# Substitutions in a nanobody against a Brevundimonas transcriptional regulator

The target is a helix-turn-helix transcriptional regulator from Brevundimonas.

Target sequence: MTDAPDPLDLEIARRLKATRITQGMTQTELGQAIGVTFQQVQKYERGSNRVSASTLMKCAVALDTSIAALCGEDDIAPESKPLIRAYSLLREDQRRAILAVVRAMGSDT

Starting nanobody, numbered sequentially rather than by an antibody scheme: QVQLVESGGGLVQAEGSLRLSCLVSGDTSNYKWMGWYRQAPGKQREFVARIFRSGRIVYADSVRGRFTISKDNSKKTLYLQMGSLQPEDTAVYYCRLYSSSDYWGQGTQVTVSS

Modelled complex:
């Protein structure tokens, strides 16, 4: 009897691979960043090896993303992407000012 | 449109320290990250350290705790502080900037003698 990979593990694997490619990183490079071989990264990206929580945290750091995004919580609405893009281009002082305004507006409920 | 020029390489004794600099010029308004790579004779180029635009830093496992990457935005310079150097760190060190395009410097030689 051959056990099929869990669908959730396959989704994590697919998201891991897509994120690595978007960041311009090879499997060897990611392996070097998280302390595993490129063959191990290959297995993670195929879903043949389940990724431990600690390994997934290392991947998130190495790829400048979040565990939430790797697990399928990249639920940033498409209409929010232009805002996030503009915000990411601001200086830190400008970012803090924007966040302060947003927090003030949200507290009026 | 982006140029990277490394400097600071040289000969250093084992257990010594060296700081590499990478001067960045051109349009960097849309870059994702900058980093350092190295290539020893007869080996493939390997990742050393990366700093994302967000400020997040990643090191290769082989250099973690010995090397420190940093940047100075006012000087448009990327740094690699290398400590506890060993002969195995001997390589040509390259600066890299990743954006929609991939930019590499010409490299600077680091030689660590025993």
């Amino acid at each position: 009897m051959t056990d099929a990979p869990d669908p959730l593990d396959l989704e994590i694997a697919r998201r891991l691979k897509a994120t690595r490619i978007t960041q311009g990183m090879t499997q060897t490079e990611l392996g070097q960043a998280i302390g595993v071989t490129f063959q191990q990264v290959q297995k993670y990206e195929r879903g043949s090896n389940r990724v431990s929580a600690s390994t997934l945290m290392k991947c998130a750091v190495a790829l400048d993303t979040s565990i939430a995004a790797l697990c399928g919580e990249d639920d940033i609405a498409p209409e929010s992407k232009p805002l996030i893009r503009a915000y990411s281009l601001l200086r830190e002082d400008q970012r803090r000012a924007i966040l302060a305004v947003v927090r003030a507006m949200g507290s009026d409920t | 449109q982006v140029q990277l020029v490394e400097s600071g390489g040289g000969l250093v004794q084992a257990e010594g320290s060296l700081r590499l600099s990478c001067l960045v010029s051109g349009d960097t308004s849309n870059y994702k990250w900058m980093g350092w790579y190295r290539q020893a004779p007869g080996k493939q180029r390997e990742f050393v350290a990366r700093i994302f635009r967000s400020g997040r830093i990643v090191y290769a496992d082989s250099v973690r705790g010995r090397f420190t990457i940093s940047k100075d935005n006012s000087k448009k310079t990327l740094y690699l502080q290398m400590g506890s150097l060993q002969p195995e760190d001997t390589a040509v060190y390259y600066c890299r900037l990743y954006s929609s395009s991939d930019y590499w410097g010409q490299g600077t030689q680091v030689t660590v003698s025993s």

All structures and binding outcomes here are computed predictions, with no affinity measurements to back them.

## Round 1: Tyr98Arg

Q: What happens when Tyr98, in the binder's CDR3, becomes arginine?

A: Tyr98Arg is expected to reduce affinity. The tyrosine lies against target Gln23 and Gly24, where a helix gives way to a loop, while arginine only grazes the stretch from Ile21 to Gly24. A flat ring probably covers this turn better than a flexible, charged chain. The starting design remains the incumbent, the best so far and the basis for the next round.

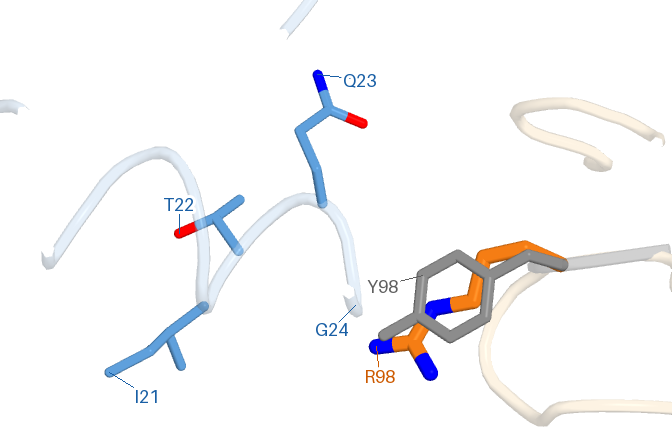
Tyr98Arg beside target Ile21 to Gly24, with the old side chain in gray, the new one in orange and target residues in blue. Each close-up shows one of several predicted models, with close polar atoms joined by dashes; the text goes by what most predictions agree on, which may be fewer bonds.

## Round 2: Arg50Trp

Q: How does the design fare with Arg50Trp in CDR2?

A: It is a better predicted binder and becomes the incumbent. Arginine rests on target Met25 and forms a salt bridge with Glu29. Tryptophan gives up the charge pair but lies against Met25, Glu29 and Ala33. Binder Phe52 also gains contact with target Met25, while binder Val58 loses its packing against target Ala33. Covering the nonpolar methionine and alanine with a broad ring appears to outweigh the lost salt bridge.

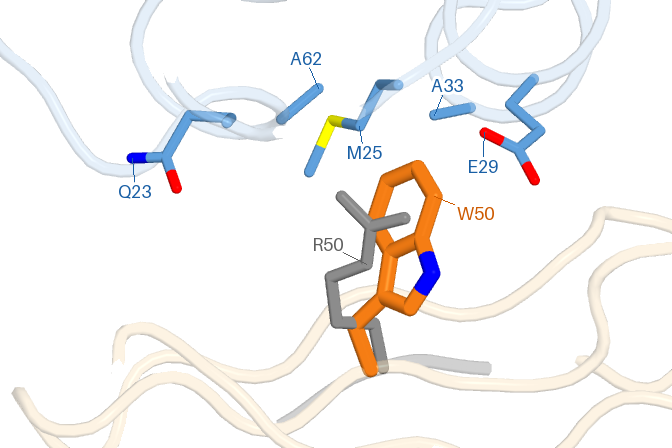
Arg50Trp with target Gln23, Met25, Glu29, Ala33 and Ala62.

## Round 3: Phe52Tyr

Q: Phe52Tyr adds a hydroxyl to a CDR2 ring. What follows?

A: The substitution is predicted to be harmful and is dropped. Phenylalanine sits against target Met25, Leu63 and Asp64. Tyrosine keeps these, reaches Gln23 and Ala62, and hydrogen-bonds to the Ala62 backbone. However, binder Arg96 loses its hydrogen bond to the backbone of target Gly24. That loss, or the cost of stripping water from the hydroxyl, may outweigh the added contacts.

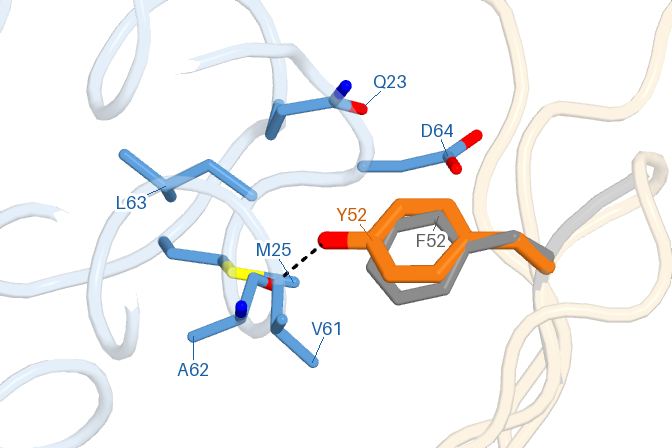
Phe52Tyr among target Gln23, Met25 and Val61 to Asp64.

## Round 4: Arg96Ala

Q: What is the effect of Arg96Ala in CDR3?

A: It is expected to reduce affinity greatly, so the incumbent stands. Arginine makes a salt bridge with target Glu29 and a hydrogen bond to the Gly24 backbone. Alanine, short and uncharged, holds no lasting contact. With binder Arg50 already replaced, the substitution probably deprives the target's glutamate of its remaining positive partner.

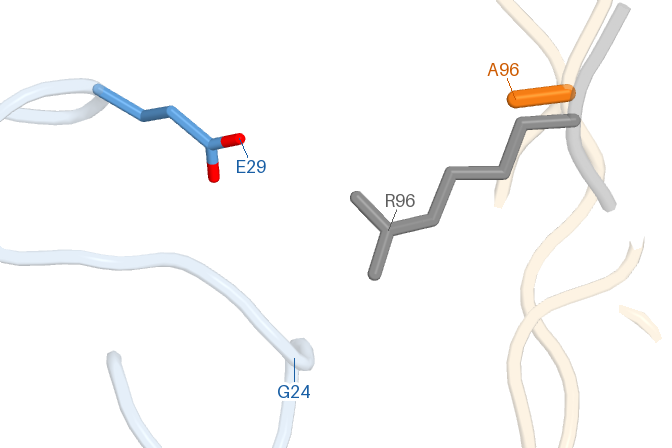
Arg96Ala with target Gly24 and Glu29.

## Round 5: Val58Arg

Q: How does CDR2 respond to Val58Arg?

A: The variant is a far poorer predicted binder and is set aside. Valine lightly brushes target Ala33, Val61 and Ala62, all nonpolar helix residues. With arginine, the complex cannot be modelled reliably, so its contacts are unknown. A long, charged side chain plausibly fits badly beside this hydrophobic patch.

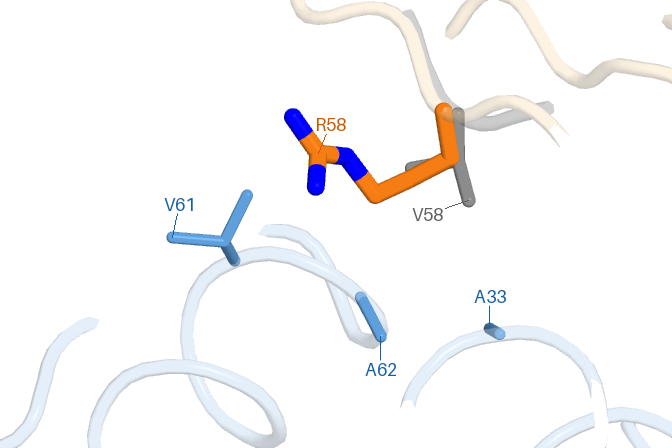
Val58Arg near target Ala33, Val61 and Ala62.

## Round 6: Arg56Tyr

Q: What does Arg56Tyr, also in CDR2, do?

A: It is predicted to be very harmful, and the incumbent is unchanged. Arginine lies along target Val61 and Asp64, forms a salt bridge with Asp64, and hydrogen-bonds to the backbones of Ala60 and Thr65. The tyrosine variant has no dependable placement on the target. A rigid ring may be unable to supply the polar contacts available at this helix end.

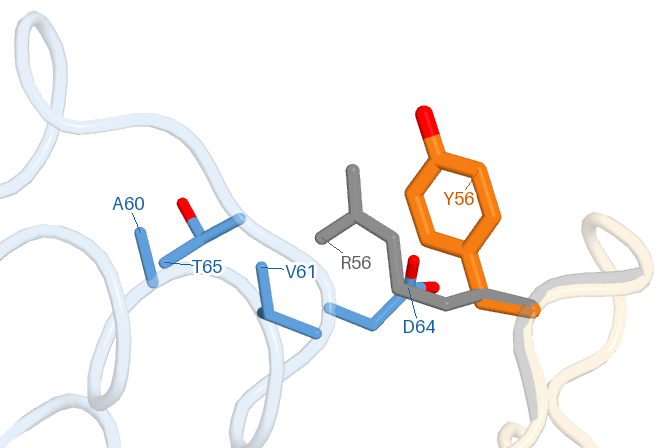
Arg56Tyr, laid onto the earlier design's pose, with target Ala60, Val61, Asp64 and Thr65.

## Round 7: Lys32Arg, Phe52Tyr and Arg56Asn

Q: What comes of combining Lys32Arg in CDR1 with Phe52Tyr and Arg56Asn in CDR2?

A: The set is predicted to be harmless but brings no clear gain, so it is not kept. Binder residue 32 only skims target Thr22 and Gln23 in either form. Tyr52 makes its round 3 contacts, and binder Arg96 again loses its bond to target Gly24. Asn56 replaces arginine's network with hydrogen bonds to target Asp64 and the Val61 backbone. Since Phe52Tyr alone is predicted to be harmful, the other two together may offset it.

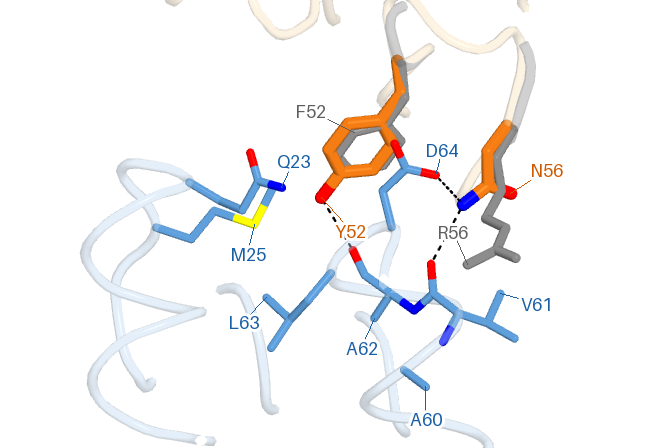
Phe52Tyr and Arg56Asn with target Gln23, Met25 and Ala60 to Asp64.

## Round 8: Ser54Leu, Arg96Met and Tyr98Thr

Q: How does Ser54Leu in CDR2 perform alongside Arg96Met and Tyr98Thr in CDR3?

A: Together they give a much poorer predicted binder, and none is retained. They remove the serine that hydrogen-bonds to target Asp64, the arginine that engages Gly24 and Glu29, and the ring that covers Gln23 and Gly24. No trustworthy complex emerges to show new contacts. Round 4 makes the loss of binder Arg96 a suspect, but the effects cannot be separated.

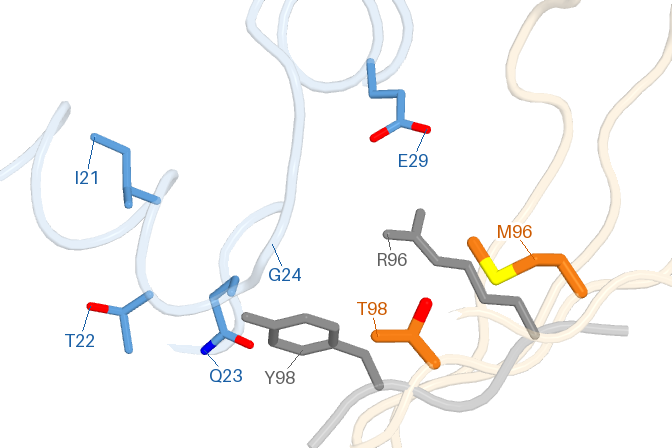
Tyr98Thr and Arg96Met with target Ile21 to Gly24 and Glu29.

## Round 9: Phe52Leu, Arg96Leu and Tyr98His

Q: What about Phe52Leu in CDR2 with Arg96Leu and Tyr98His in CDR3?

A: This combination is expected to reduce affinity sharply and is discarded. In the incumbent, Phe52 meets target Met25, Leu63 and Asp64, while Arg96 and Tyr98 between them engage target Gln23, Gly24 and Glu29. The variant's position on the target is uncertain. Leucine cannot form arginine's salt bridge, though either ring replacement could also contribute.

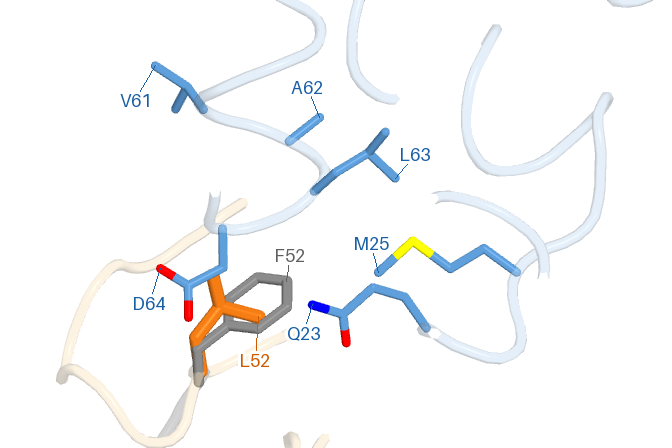
Phe52Leu, superimposed on the earlier design's pose, with target Gln23, Met25 and Val61 to Asp64.

## Round 10: Lys32Arg, Arg56Asn and Arg96Lys

Q: Lys32Arg, Arg56Asn and Arg96Lys alter one residue in each CDR. What is the result?

A: The trio is predicted to be helpful and joins Trp50 in the new incumbent. Arg32, like the lysine before it, hardly reaches target Thr22 and Gln23. Asn56 trades arginine's salt bridge and other contacts for hydrogen bonds to target Asp64 and the Val61 backbone. Lys96 stays positive but only brushes target Gly24 and Glu29, where arginine bonds to both. These sparser contacts do not explain the gain, and no single substitution can take the credit.

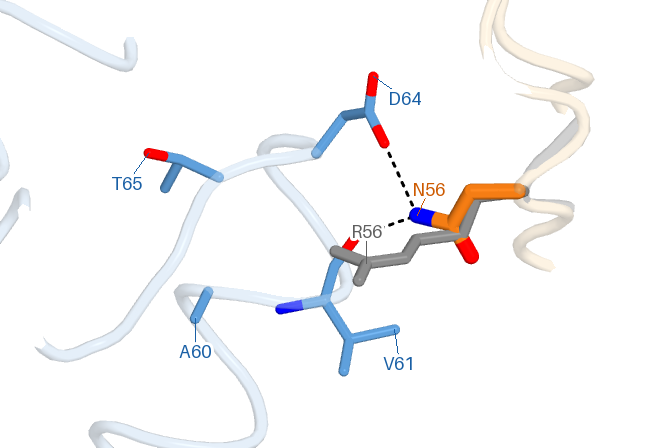
Arg56Asn with target Ala60, Val61, Asp64 and Thr65.

## Round 11: Phe52Arg, Lys96Asn and Tyr98Phe

Q: How does this incumbent take Phe52Arg in CDR2 plus Lys96Asn and Tyr98Phe in CDR3?

A: The result is a far poorer predicted binder and is not carried forward. A charged chain replaces the ring against target Met25 and Leu63, and the positive charge near Glu29 disappears. Binder Tyr98, which now hydrogen-bonds to the backbone of target Thr22, loses its hydroxyl. Any of these could matter, and the modelled complex is too uncertain to interpret.

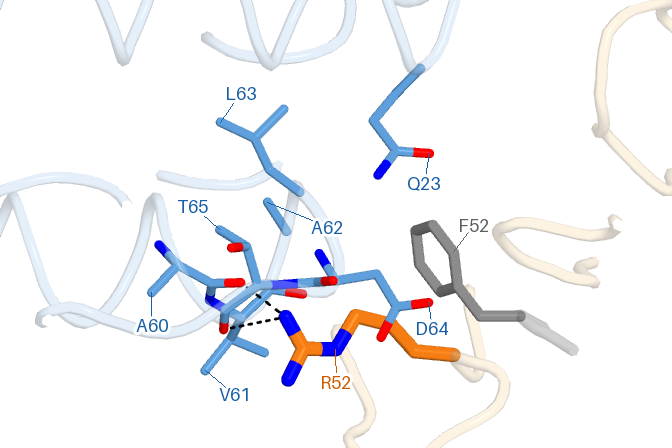
Phe52Arg with target Gln23 and Ala60 to Thr65.

## Round 12: Tyr98Asn

Q: What does Tyr98Asn do in CDR3?

A: It is predicted to be harmful, so tyrosine stays. Asparagine hydrogen-bonds to the backbone of target Gly24, but forfeits tyrosine's bond to Thr22 and its packing against Gln23 and Gly24. Elsewhere, binder Arg32 gains packing and a hydrogen bond with target Gln23, and the backbone of binder Phe47 bonds to target Gln32. These additions apparently cannot make up for the ring, in keeping with round 1.

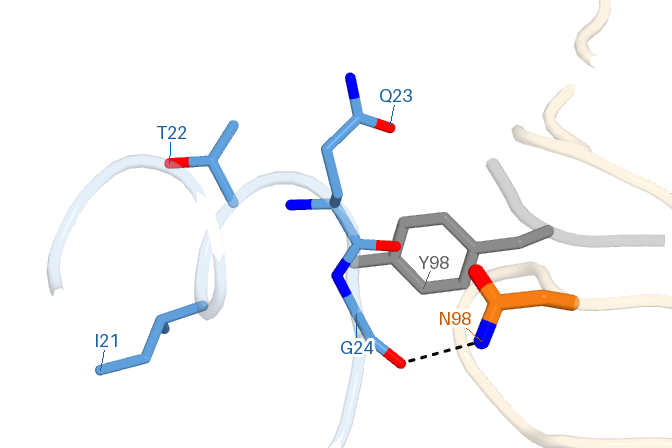
Tyr98Asn beside target Ile21, Thr22, Gln23 and Gly24.

## Round 13: Phe52Gly

Q: Where does Phe52Gly in CDR2 leave the design?

A: It is expected to reduce affinity severely, and the incumbent holds. Glycine has no side chain to take over the ring's contacts with target Met25, Leu63 and Asp64, and no reliable bound arrangement is found. Lost hydrophobic packing is the likely cause, perhaps compounded by a more flexible CDR2.

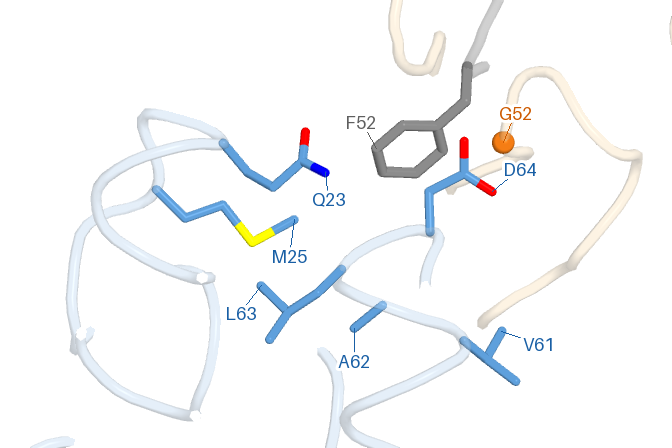
Phe52Gly with target Gln23, Met25 and Val61 to Asp64.

## Round 14: Ser54Gly, Lys96Tyr and Tyr98Phe

Q: What happens with Ser54Gly in CDR2 and Lys96Tyr and Tyr98Phe in CDR3?

A: The set is predicted to be very harmful and is rejected. It removes the hydroxyls from the binder residues bonded to target Asp64 and Thr22, and puts a bulky neutral ring in place of the lysine near Glu29. The variant cannot be placed with confidence. Every variant lacking a positive residue 96 fares much worse, although only Arg96Ala tests that loss alone.

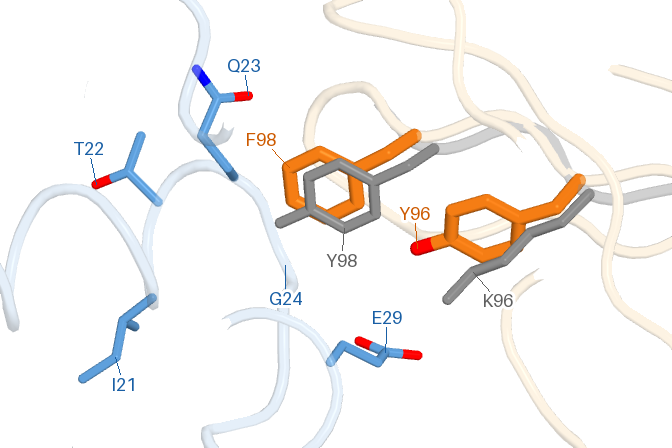
Tyr98Phe and Lys96Tyr with target Ile21 to Gly24 and Glu29.

## Round 15: Val58Leu

Q: Val58Leu adds one carbon to a CDR2 side chain. How does it compare?

A: The leucine variant is a poorer predicted binder, so valine remains. In this incumbent valine rests against target Val61, whereas leucine meets Ala33 and Ala62. Binder Trp33, Phe47 and Trp50 lose their packing against target Met25, Ala33 and Glu29, respectively. The larger side chain seems to nudge these aromatic residues out of place.

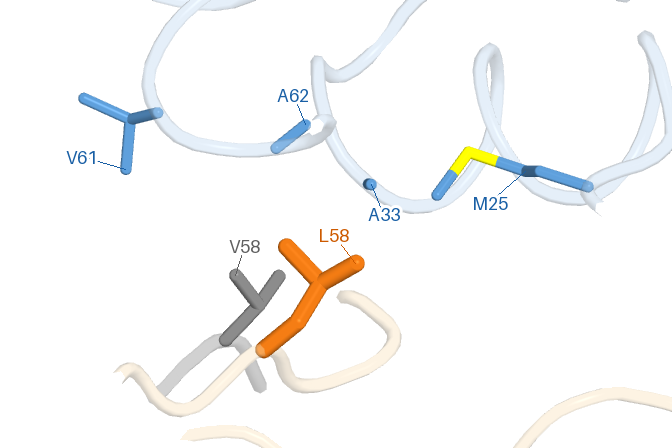
Val58Leu with target Met25, Ala33, Val61 and Ala62.

## Round 16: Trp50Tyr

Q: Trp50Tyr exchanges one aromatic residue for another in CDR2. What is the effect?

A: It is expected to reduce affinity greatly, and tryptophan is kept. Tyrosine still touches target Met25 and adds a hydrogen bond to the backbone of Ala62, a residue that binder Phe52 now also contacts. But the packing against target Glu29 and Ala33 is gone. As with arginine here, a polar contact seems a poor exchange for the breadth of tryptophan's double ring.

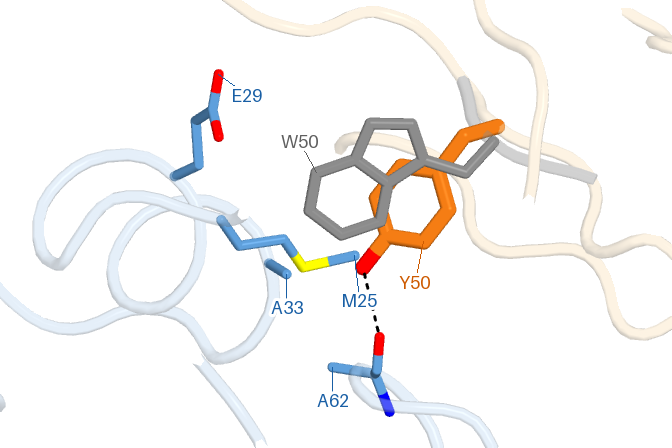
Trp50Tyr with target Met25, Glu29, Ala33 and Ala62.

## The resulting design: Lys32Arg, Arg50Trp, Arg56Asn and Arg96Lys

The best design overall is the incumbent from round 10, a far better predicted binder than the start, with a confidently modelled interface.

Final sequence: QVQLVESGGGLVQAEGSLRLSCLVSGDTSNYRWMGWYRQAPGKQREFVAWIFRSGNIVYADSVRGRFTISKDNSKKTLYLQMGSLQPEDTAVYYCKLYSSSDYWGQGTQVTVSS

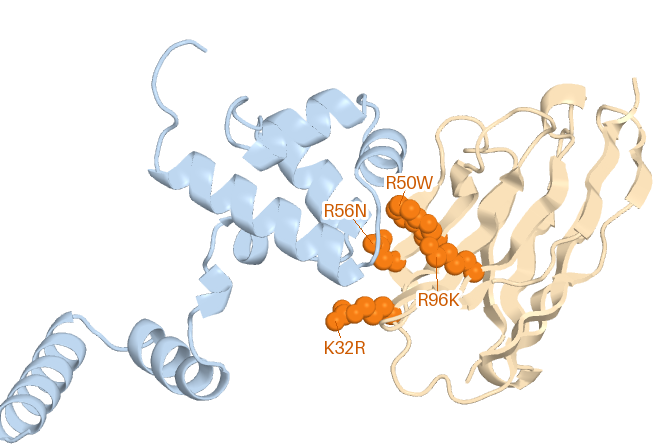
The whole final complex, with the target in pale blue, the binder in pale orange and side chains that differ from the start as orange spheres.

## What this target wants from a binder

The predictions favor an aromatic cluster around target Met25, formed by binder Trp33, Trp50 and Phe52. Tryptophan outperforms arginine and tyrosine at 50, and phenylalanine outperforms tyrosine and glycine at 52. Binder Tyr98 suits the target's Thr22 to Gly24 turn better than arginine or asparagine. In the binder's framework, Tyr37 meets target Glu29 and Phe47 meets target Gln32 and Ala33, although these two, like Trp33, are never varied.

Around target Asp64, the favored design uses small hydrogen-bonding residues, Ser54 and Asn56. Binder position 58 does best with compact valine, and position 96 appears to need a positive charge near target Glu29. The predicted benefit of Arg32, Asn56 and Lys96 belongs to them as a group.

The predictions argue against a neutral residue at binder position 96, tyrosine at 56, larger side chains at 58, and trading broad aromatic packing at 50 or 98 for a new hydrogen bond.